Designing a nanobody against an AIG2-like protein

A phenylalanine in a loop of the target touches all three binding loops (CDRs) of the starting nanobody, while the glutamate next to it reaches the nanobody's framework. The target is a gamma-glutamylcyclotransferase AIG2-like domain-containing protein from Bacteroidota. All complexes described here are computer models, so every binding outcome is a prediction rather than a measurement.

Target sequence: MQTSHLFVYGSLLSGFQSQAYEYIRKYFRLLGEATVNGTMYDMGEFPVVVPQKTGRVVRGELYQIINENEFSFAMAQLDDYEGLYPEEGEAVYYEREAVDVSFNNETLTAWVYWYNRDVSEKRIVESGDMREYLKGNKA

Starting nanobody: DVQLQASGGGSVQAGGSLRLSCVASQNISRFLSLGWYRQVPGSQRERVALIYKDIIYYAGSVEGRFTISRDNAKNSIYLQMNNLKPEDSAVYYCRAQGGEAYWGQGTQVTVSS

In silico complex, binder last:
Amino acid sequence: MQTSHLFVYGSLLSGFQSQAYEYIRKYFRLLGEATVNGTMYDMGEFPVVVPQKTGRVVRGELYQIINENEFSFAMAQLDDYEGLYPEEGEAVYYEREAVDVSFNNETLTAWVYWYNRDVSEKRIVESGDMREYLKGNKA
Amino acid sequence: DVQLQASGGGSVQAGGSLRLSCVASQNISRFLSLGWYRQVPGSQRERVALIYKDIIYYAGSVEGRFTISRDNAKNSIYLQMNNLKPEDSAVYYCRAQGGEAYWGQGTQVTVSS
Repeated sequence: MQTSHLFVYGSLLSGFQSQAYEYIRKYFRLLGEATVNGTMYDMGEFPVVVPQKTGRVVRGELYQIINENEFSFAMAQLDDYEGLYPEEGEAVYYEREAVDVSFNNETLTAWVYWYNRDVSEKRIVESGDMREYLKGNKA
Repeated sequence: DVQLQASGGGSVQAGGSLRLSCVASQNISRFLSLGWYRQVPGSQRERVALIYKDIIYYAGSVEGRFTISRDNAKNSIYLQMNNLKPEDSAVYYCRAQGGEAYWGQGTQVTVSS
């Protein structure tokens, strides 16, 4: 399954002004808010999202590549930011998968970065929204 | 298993500076977040500064005065504390988290007026 859409829900959201977001803005156009089936967990300092089907959704932003010819290059940079190319001794915490997301009452396929480690002892973030998490869960 | 060793605390007069260091037993690039917390007796620990991926956060009471940094080559996390105030007196703890979280044992900072 091939797509040039990207769904983000965490540090890459437009409101965080990360260096990685400046890169997203260069290569991708924001389509709007969207949701994906998944579960958000509170790690204490930050939330993570896993593809567990618990009846919950995660809220985020949907992006489309501006120039299709640049998609592979743009995603390689995001993969590096998310740590998918570890150096020796570095842990890998994320993997990406193309999955269905909901946008404007339609289903679209988009790339999502999933947390890939154990969450069995963590609390669920019921809102599924990192922006709400940060407002209500400041440490 | 990861061990964190915090140091650099001490006594200083108000307006002074201290630099805290935290040395990890493993490569700190393996963690999603690195941070400094502080605690006074009878209170919960409060987050002072955090590095999460490429985002840095400071508590409002220390913003502009404290600077968190890291040196991956030395497996070290630092907290530069300038213009210290008596209300900054606390035990300071470093923290590192990937999946699990690890804490240092703490270093006492005492600021006299």

Those two target residues are Phe46 and Glu45. Numbering runs sequentially along each chain and follows no antibody convention. Every substitution is in the binder, and each candidate is built on, and compared with, the best design so far.

1. What does Ser33Ala do in CDR1? Prediction: It is predicted to strengthen binding. Serine and alanine both rest against target Phe46, so the contact stays while the hydroxyl goes. A small nonpolar side chain probably suits the aromatic ring better than a polar group with no hydrogen bond to the target. Ala33 is carried forward.

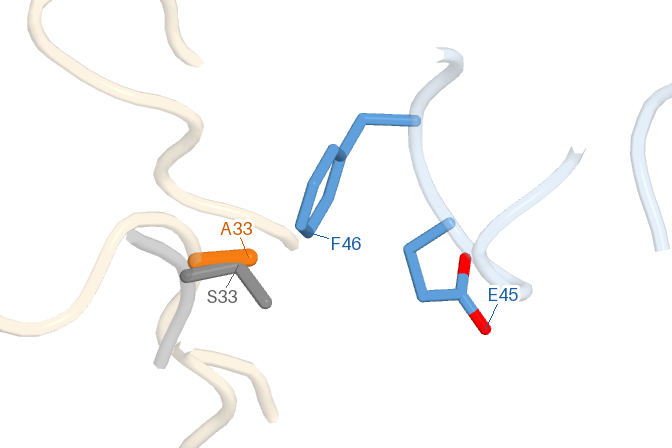
Ser33Ala beside target Glu45 and Phe46, with the old side chain gray, the new one orange and target residues blue. The close-ups each come from a single predicted structure, whose polar contacts are dashed; the text follows the consensus of the predictions, so the two can differ.

2. How does Tyr52Leu fare in CDR2? Prediction: Binding is expected to weaken. Binder Tyr52 spans target Phe46 and Met130, whereas leucine reaches only Phe46. Hydrophobic character alone seems insufficient here, and the reach of a ring may matter. Tyr52 stays.

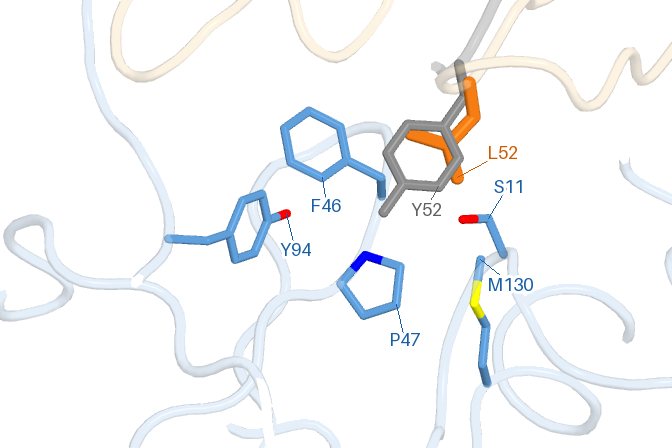
Tyr52Leu with target residues including Phe46 and Met130.

3. What if CDR2 takes Leu50Glu and Tyr52Phe together? Prediction: The pair is predicted to weaken binding greatly, and is dropped. Binder Leu50 lies against target Glu45, and binder Tyr52 against target Phe46 and Met130, but the candidate cannot be placed reliably on the target. Repulsion between the new glutamate and Glu45 is a plausible cause, though this candidate alone cannot separate the substitutions.

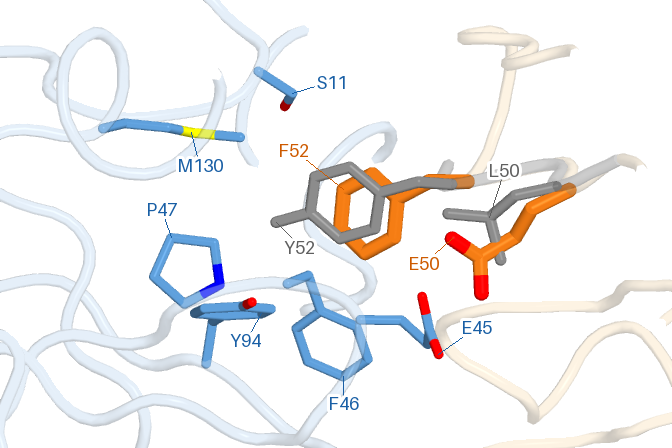
Leu50Glu and Tyr52Phe, laid onto the earlier design's pose, near target Glu45, Phe46 and Met130.

4. What follows from Leu32Phe in CDR1? Prediction: Modeled binding weakens sharply. Like leucine, phenylalanine touches the target's aromatic cluster of Phe46, Tyr93 and Tyr94, but elsewhere binder Asp54 loses its hydrogen bond to the backbone of target Gln19. The larger ring may nudge the binder out of position. Leu32 is retained.

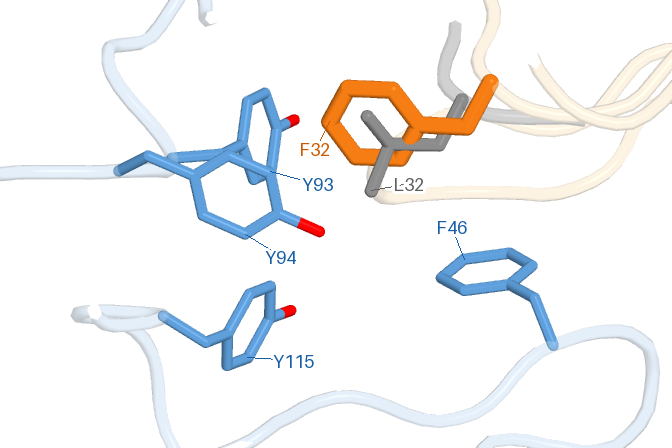
Leu32Phe among target Phe46, Tyr93, Tyr94 and Tyr115.

5. How does the interface respond to Ala33His? Prediction: This substitution is predicted to weaken binding severely. Alanine sits against target Phe46, while the histidine candidate has no dependable bound arrangement. With alanine also favored over serine, the position appears to want something both small and nonpolar. Ala33 remains.

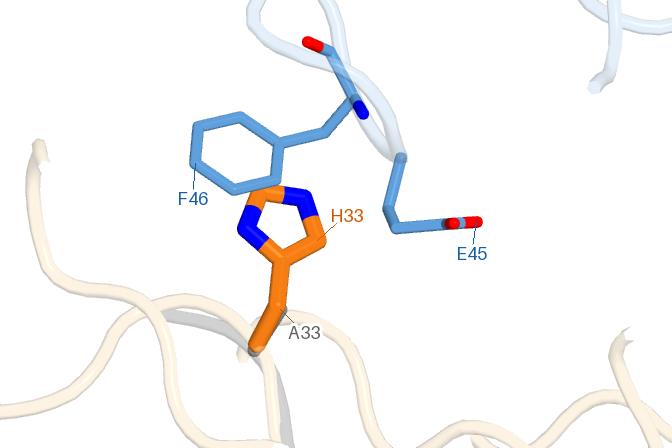
Ala33His, laid onto the earlier design's pose, beside target Glu45 and Phe46.

6. What comes of combining Arg30Lys in CDR1 with Tyr52Thr in CDR2? Prediction: Much weaker binding is expected, so neither is kept. Binder Arg30 leans on target Glu90 and binder Tyr52 covers target Phe46 and Met130, but the new contacts are too uncertain to describe. Lysine preserves the charge while threonine gives up the ring, making Tyr52Thr the likelier cause, although neither is tested alone.

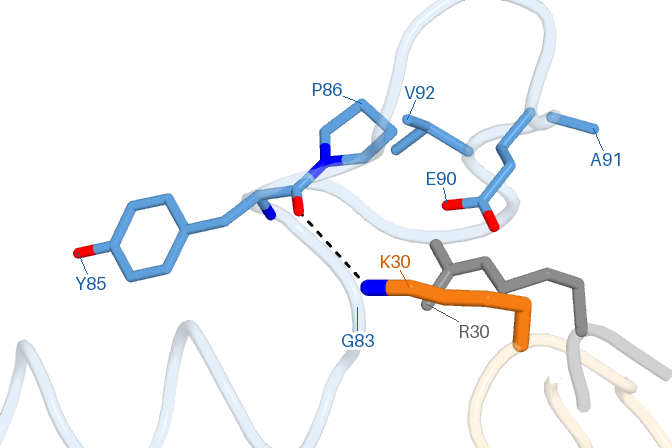
Arg30Lys near target residues including Tyr85, Pro86 and Glu90.

7. What happens with Lys53Leu and Asp54Ile in CDR2? Prediction: Together they are predicted to weaken binding greatly. Binder Lys53 forms a salt bridge with target Glu82, hydrogen-bonds to Ser11 and lies along Tyr81 and Tyr94. Binder Asp54 hydrogen-bonds to target Tyr81 and the backbone of Gln19 and Ala20. Hydrocarbon side chains cannot make these polar links, which may explain why no convincing complex emerges. Both charged residues stay.

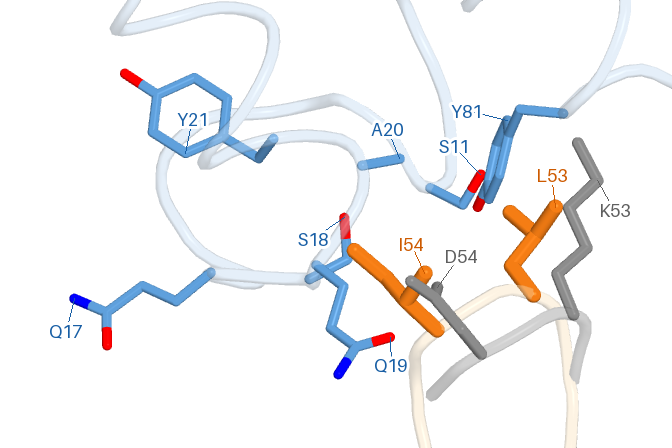
Lys53Leu and Asp54Ile, laid onto the earlier design's pose, near target Ser11, Gln19, Ala20 and Tyr81.

8. Where does Asp54Gly, paired with Gly99Leu in CDR3, lead? Prediction: Computed binding weakens drastically, and the pair is discarded. Glycine removes the side chain that bonds to target Gln19, Ala20 and Tyr81. Leucine adds bulk where binder Gly99 only grazes target Met43, Tyr93, Tyr115 and Lys122. The candidate's placement is unresolved, and either change could contribute.

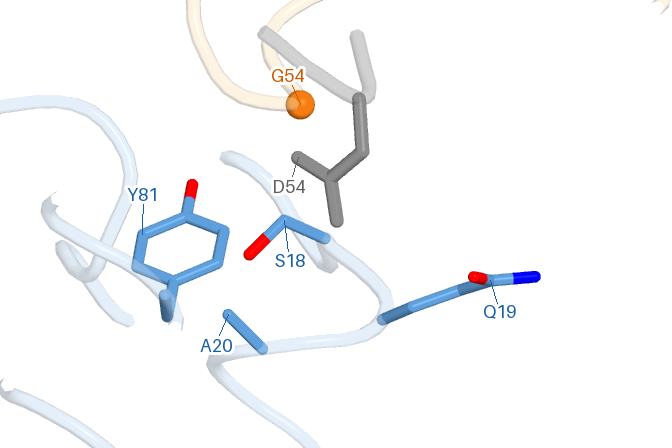
Asp54Gly beside target Ser18, Gln19, Ala20 and Tyr81.

9. What about Gly99Ala by itself? Prediction: It is predicted to weaken binding. Alanine remains at the fringe, brushing target Tyr93, Tyr115 and Arg117, and binder Arg95 even gains a salt bridge to target Glu45. The contacts do not explain the result; perhaps CDR3 benefits from glycine's backbone freedom. Gly99 stays.

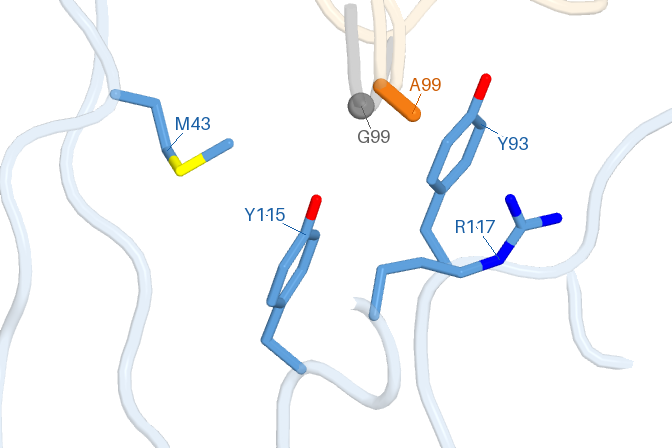
Gly99Ala with target Met43, Tyr93, Tyr115 and Arg117.

10. How does Tyr52Phe fare alongside Leu50Asn? Prediction: Binding is expected to weaken, so neither is adopted. Binder Asn50 trades leucine's packing on target Glu45 for a hydrogen bond to its backbone, and binder Phe52 still touches target Phe46 and Met130. Gains elsewhere, including a hydrogen bond from binder Arg47 to the backbone of target Gly44, do not compensate. The loss is milder than in candidate 3, which differs only at position 50, supporting the idea that an acid there is especially costly.

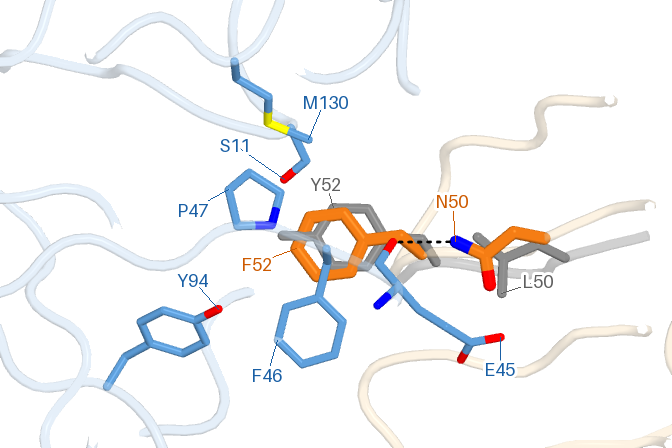
Leu50Asn and Tyr52Phe near target Glu45, Phe46 and Met130.

11. What is the effect of Leu32Trp? Prediction: Tryptophan is predicted to weaken binding by a wide margin. Leucine nestles among target Phe46, Tyr93 and Tyr94, whereas this candidate finds no trustworthy fit. Since both aromatic replacements fare badly, space within the cluster is probably limited. Leu32 is kept.

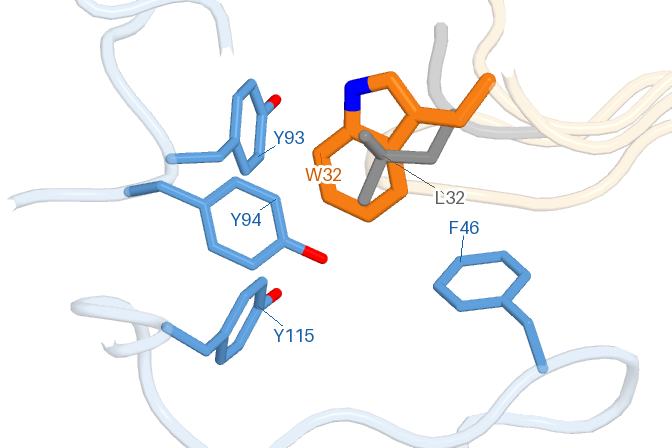
Leu32Trp among target Phe46, Tyr93, Tyr94 and Tyr115.

12. What do Ser29Arg in CDR1 and Tyr57Phe in CDR2 do together? Prediction: They are predicted to strengthen binding. Binder Ser29 hardly reaches target Glu90, but arginine lies against it and forms a salt bridge. Binder Tyr57 only skims target Phe16 and Leu134, and phenylalanine makes no lasting contact. The new charge pair is the more evident explanation, though the substitutions are not separated here. Both are carried forward.

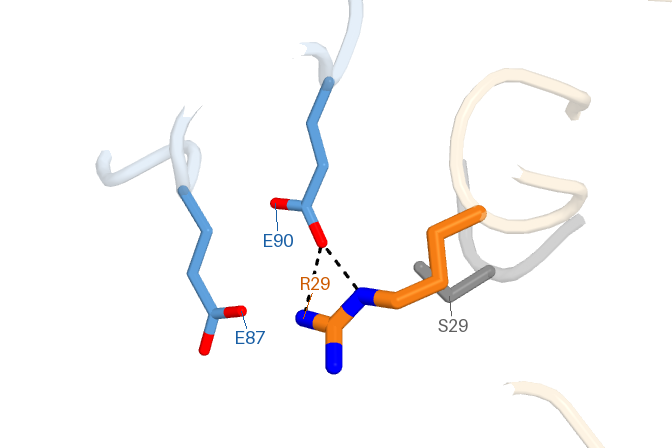
Ser29Arg beside target Glu87 and Glu90.

13. How does Asp54Leu play out? Prediction: Modeled binding weakens greatly. Leucine touches target Gln19, Ala20 and Tyr81 but makes none of aspartate's hydrogen bonds, and binder Ile55 loses contact with target Ser18. Binder Tyr52 and Phe57 pick up target Met130 and Leu134, respectively, without making up the difference. Covering polar groups while leaving them unpaired is probably costly. Asp54 stays.

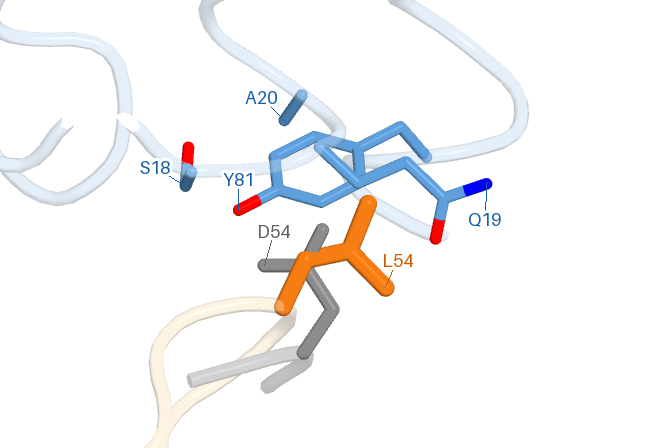
Asp54Leu with target Ser18, Gln19, Ala20 and Tyr81.

14. What does Gln97Val do in CDR3? Prediction: Weaker binding is predicted. Valine keeps the contact with target Phe46 and adds one with Glu45, but gives up glutamine's hydrogen bond to the backbone of target Met43. Meanwhile, the salt bridge to Glu45 passes from binder Arg47 to binder Arg95. The lost polar links seem to outweigh the gains, which also include a bond from the binder's Gly99 backbone to target Tyr93. Gln97 remains.

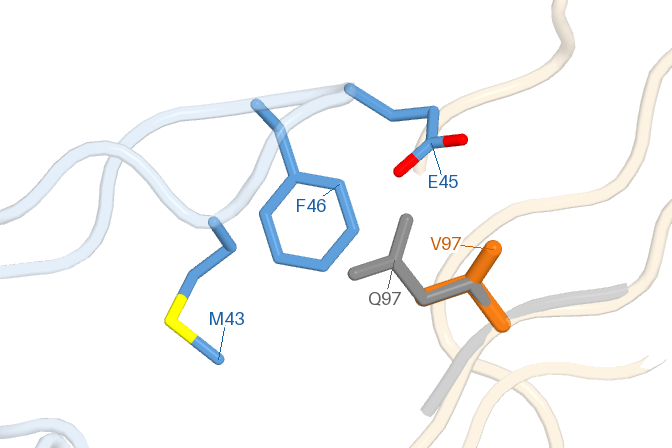
Gln97Val beside target Met43, Glu45 and Phe46.

15. What happens with Arg29Gln? Prediction: The substitution is predicted to weaken binding. Glutamine is long and polar but neutral, and makes only glancing contact with target Glu90, so the salt bridge disappears. With binder Phe57 unchanged, this supports a contribution from Arg29 itself, probably through its charge. Arginine is retained.

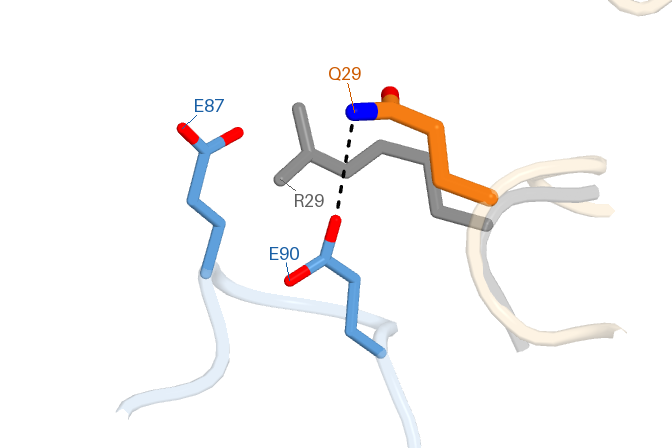
Arg29Gln beside target Glu87 and Glu90.

16. How does Asp54Gly fare alone? Prediction: Binding is expected to weaken. Glycine holds no steady contact where aspartate bonds to target Gln19, Ala20 and Tyr81, although the backbone of binder Lys53 now bonds to Tyr81. The penalty is smaller than with leucine, perhaps because a gap leaves the polar site open to water. It is also smaller than in candidate 8, hinting that Gly99Leu adds harm there, though the parent designs differ. Asp54 is kept.

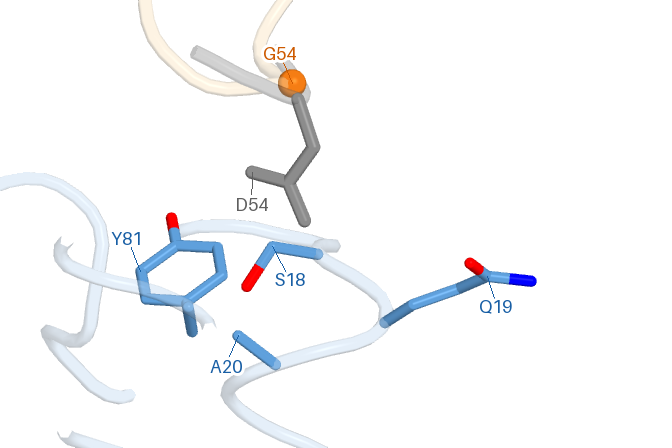
Asp54Gly with target Ser18, Gln19, Ala20 and Tyr81.

17. What results from Arg30Gln with Lys53Glu? Prediction: The combination is predicted to weaken binding sharply, and is set aside. Binder Gln30 preserves the backbone hydrogen bond that Arg30 makes to target Tyr93. Binder Glu53 hydrogen-bonds to target Ser11 and Tyr94, but puts a negative charge next to target Glu82, where lysine forms a salt bridge. That reversal is the likelier cause, though it is not isolated.

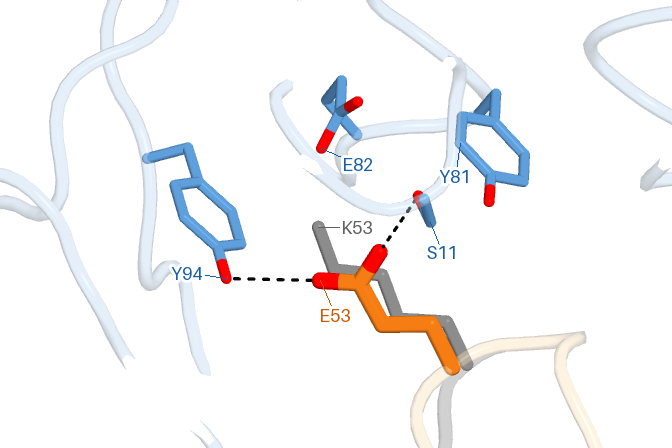
Lys53Glu among target Ser11, Tyr81, Glu82 and Tyr94.

18. What does Arg30Pro do in CDR1? Prediction: Proline is predicted to strengthen binding. It rests on target Glu90, and the backbone hydrogen bond to target Tyr93 is gone. Binder Asn27 gains a hydrogen bond to Glu90, while binder Tyr52 and Phe57 meet target Met130 and Leu134. Those gains elsewhere also appear in unfavorable candidates, so they are an incomplete explanation; proline may additionally stiffen CDR1 in a suitable shape. Pro30 is carried forward.

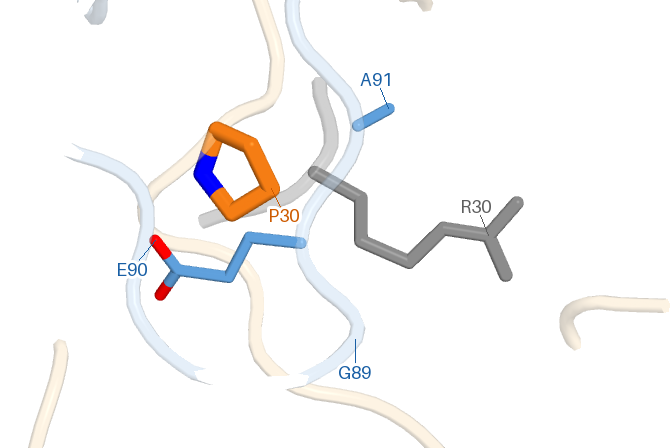
Arg30Pro beside target Gly89, Glu90 and Ala91.

The best design overall is candidate 18, which carries Ser29Arg, Arg30Pro, Ser33Ala and Tyr57Phe. It is predicted to bind far more strongly than the starting nanobody, and its interface is modeled with confidence.

Final nanobody: DVQLQASGGGSVQAGGSLRLSCVASQNIRPFLALGWYRQVPGSQRERVALIYKDIIFYAGSVEGRFTISRDNAKNSIYLQMNNLKPEDSAVYYCRAQGGEAYWGQGTQVTVSS

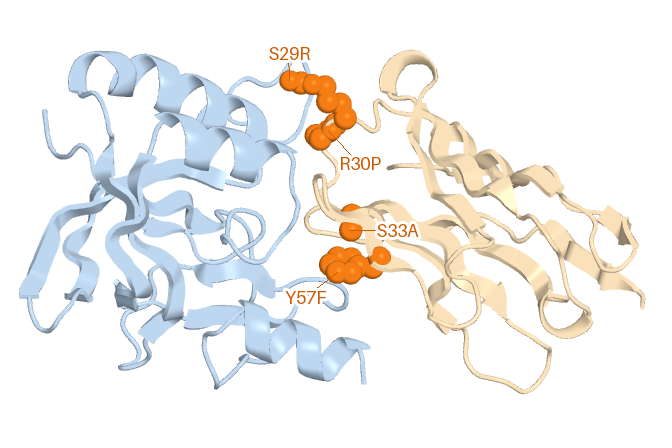
The whole final complex, with the target pale blue, the binder pale orange and the side chains that differ from the start as orange spheres.

What does this target want from a binder? Around target Phe46, the predictions favor closely sized packing: leucine at binder position 32, alanine at 33 and an aromatic ring at 52, with binder Gln97 adding a hydrogen bond to the target backbone. In CDR2 they favor Lys53 opposite target Glu82, and Asp54 bonded to target Gln19, Ala20 and Tyr81.

Near target Glu90, the preferred binder residues are a positive Arg29 and a rigid Pro30. Target Glu45 is met by binder Leu50 and by framework Tyr37 and Arg47, although those framework positions are never varied. The separate value of binder Phe57 is unknown.

The predictions argue against larger side chains at binder positions 32, 33 and 99, against giving up side-chain hydrogen bonds at 54 or 97, and, on the evidence of paired substitutions, against acids at 50 or 53, where they would face the target's own glutamates.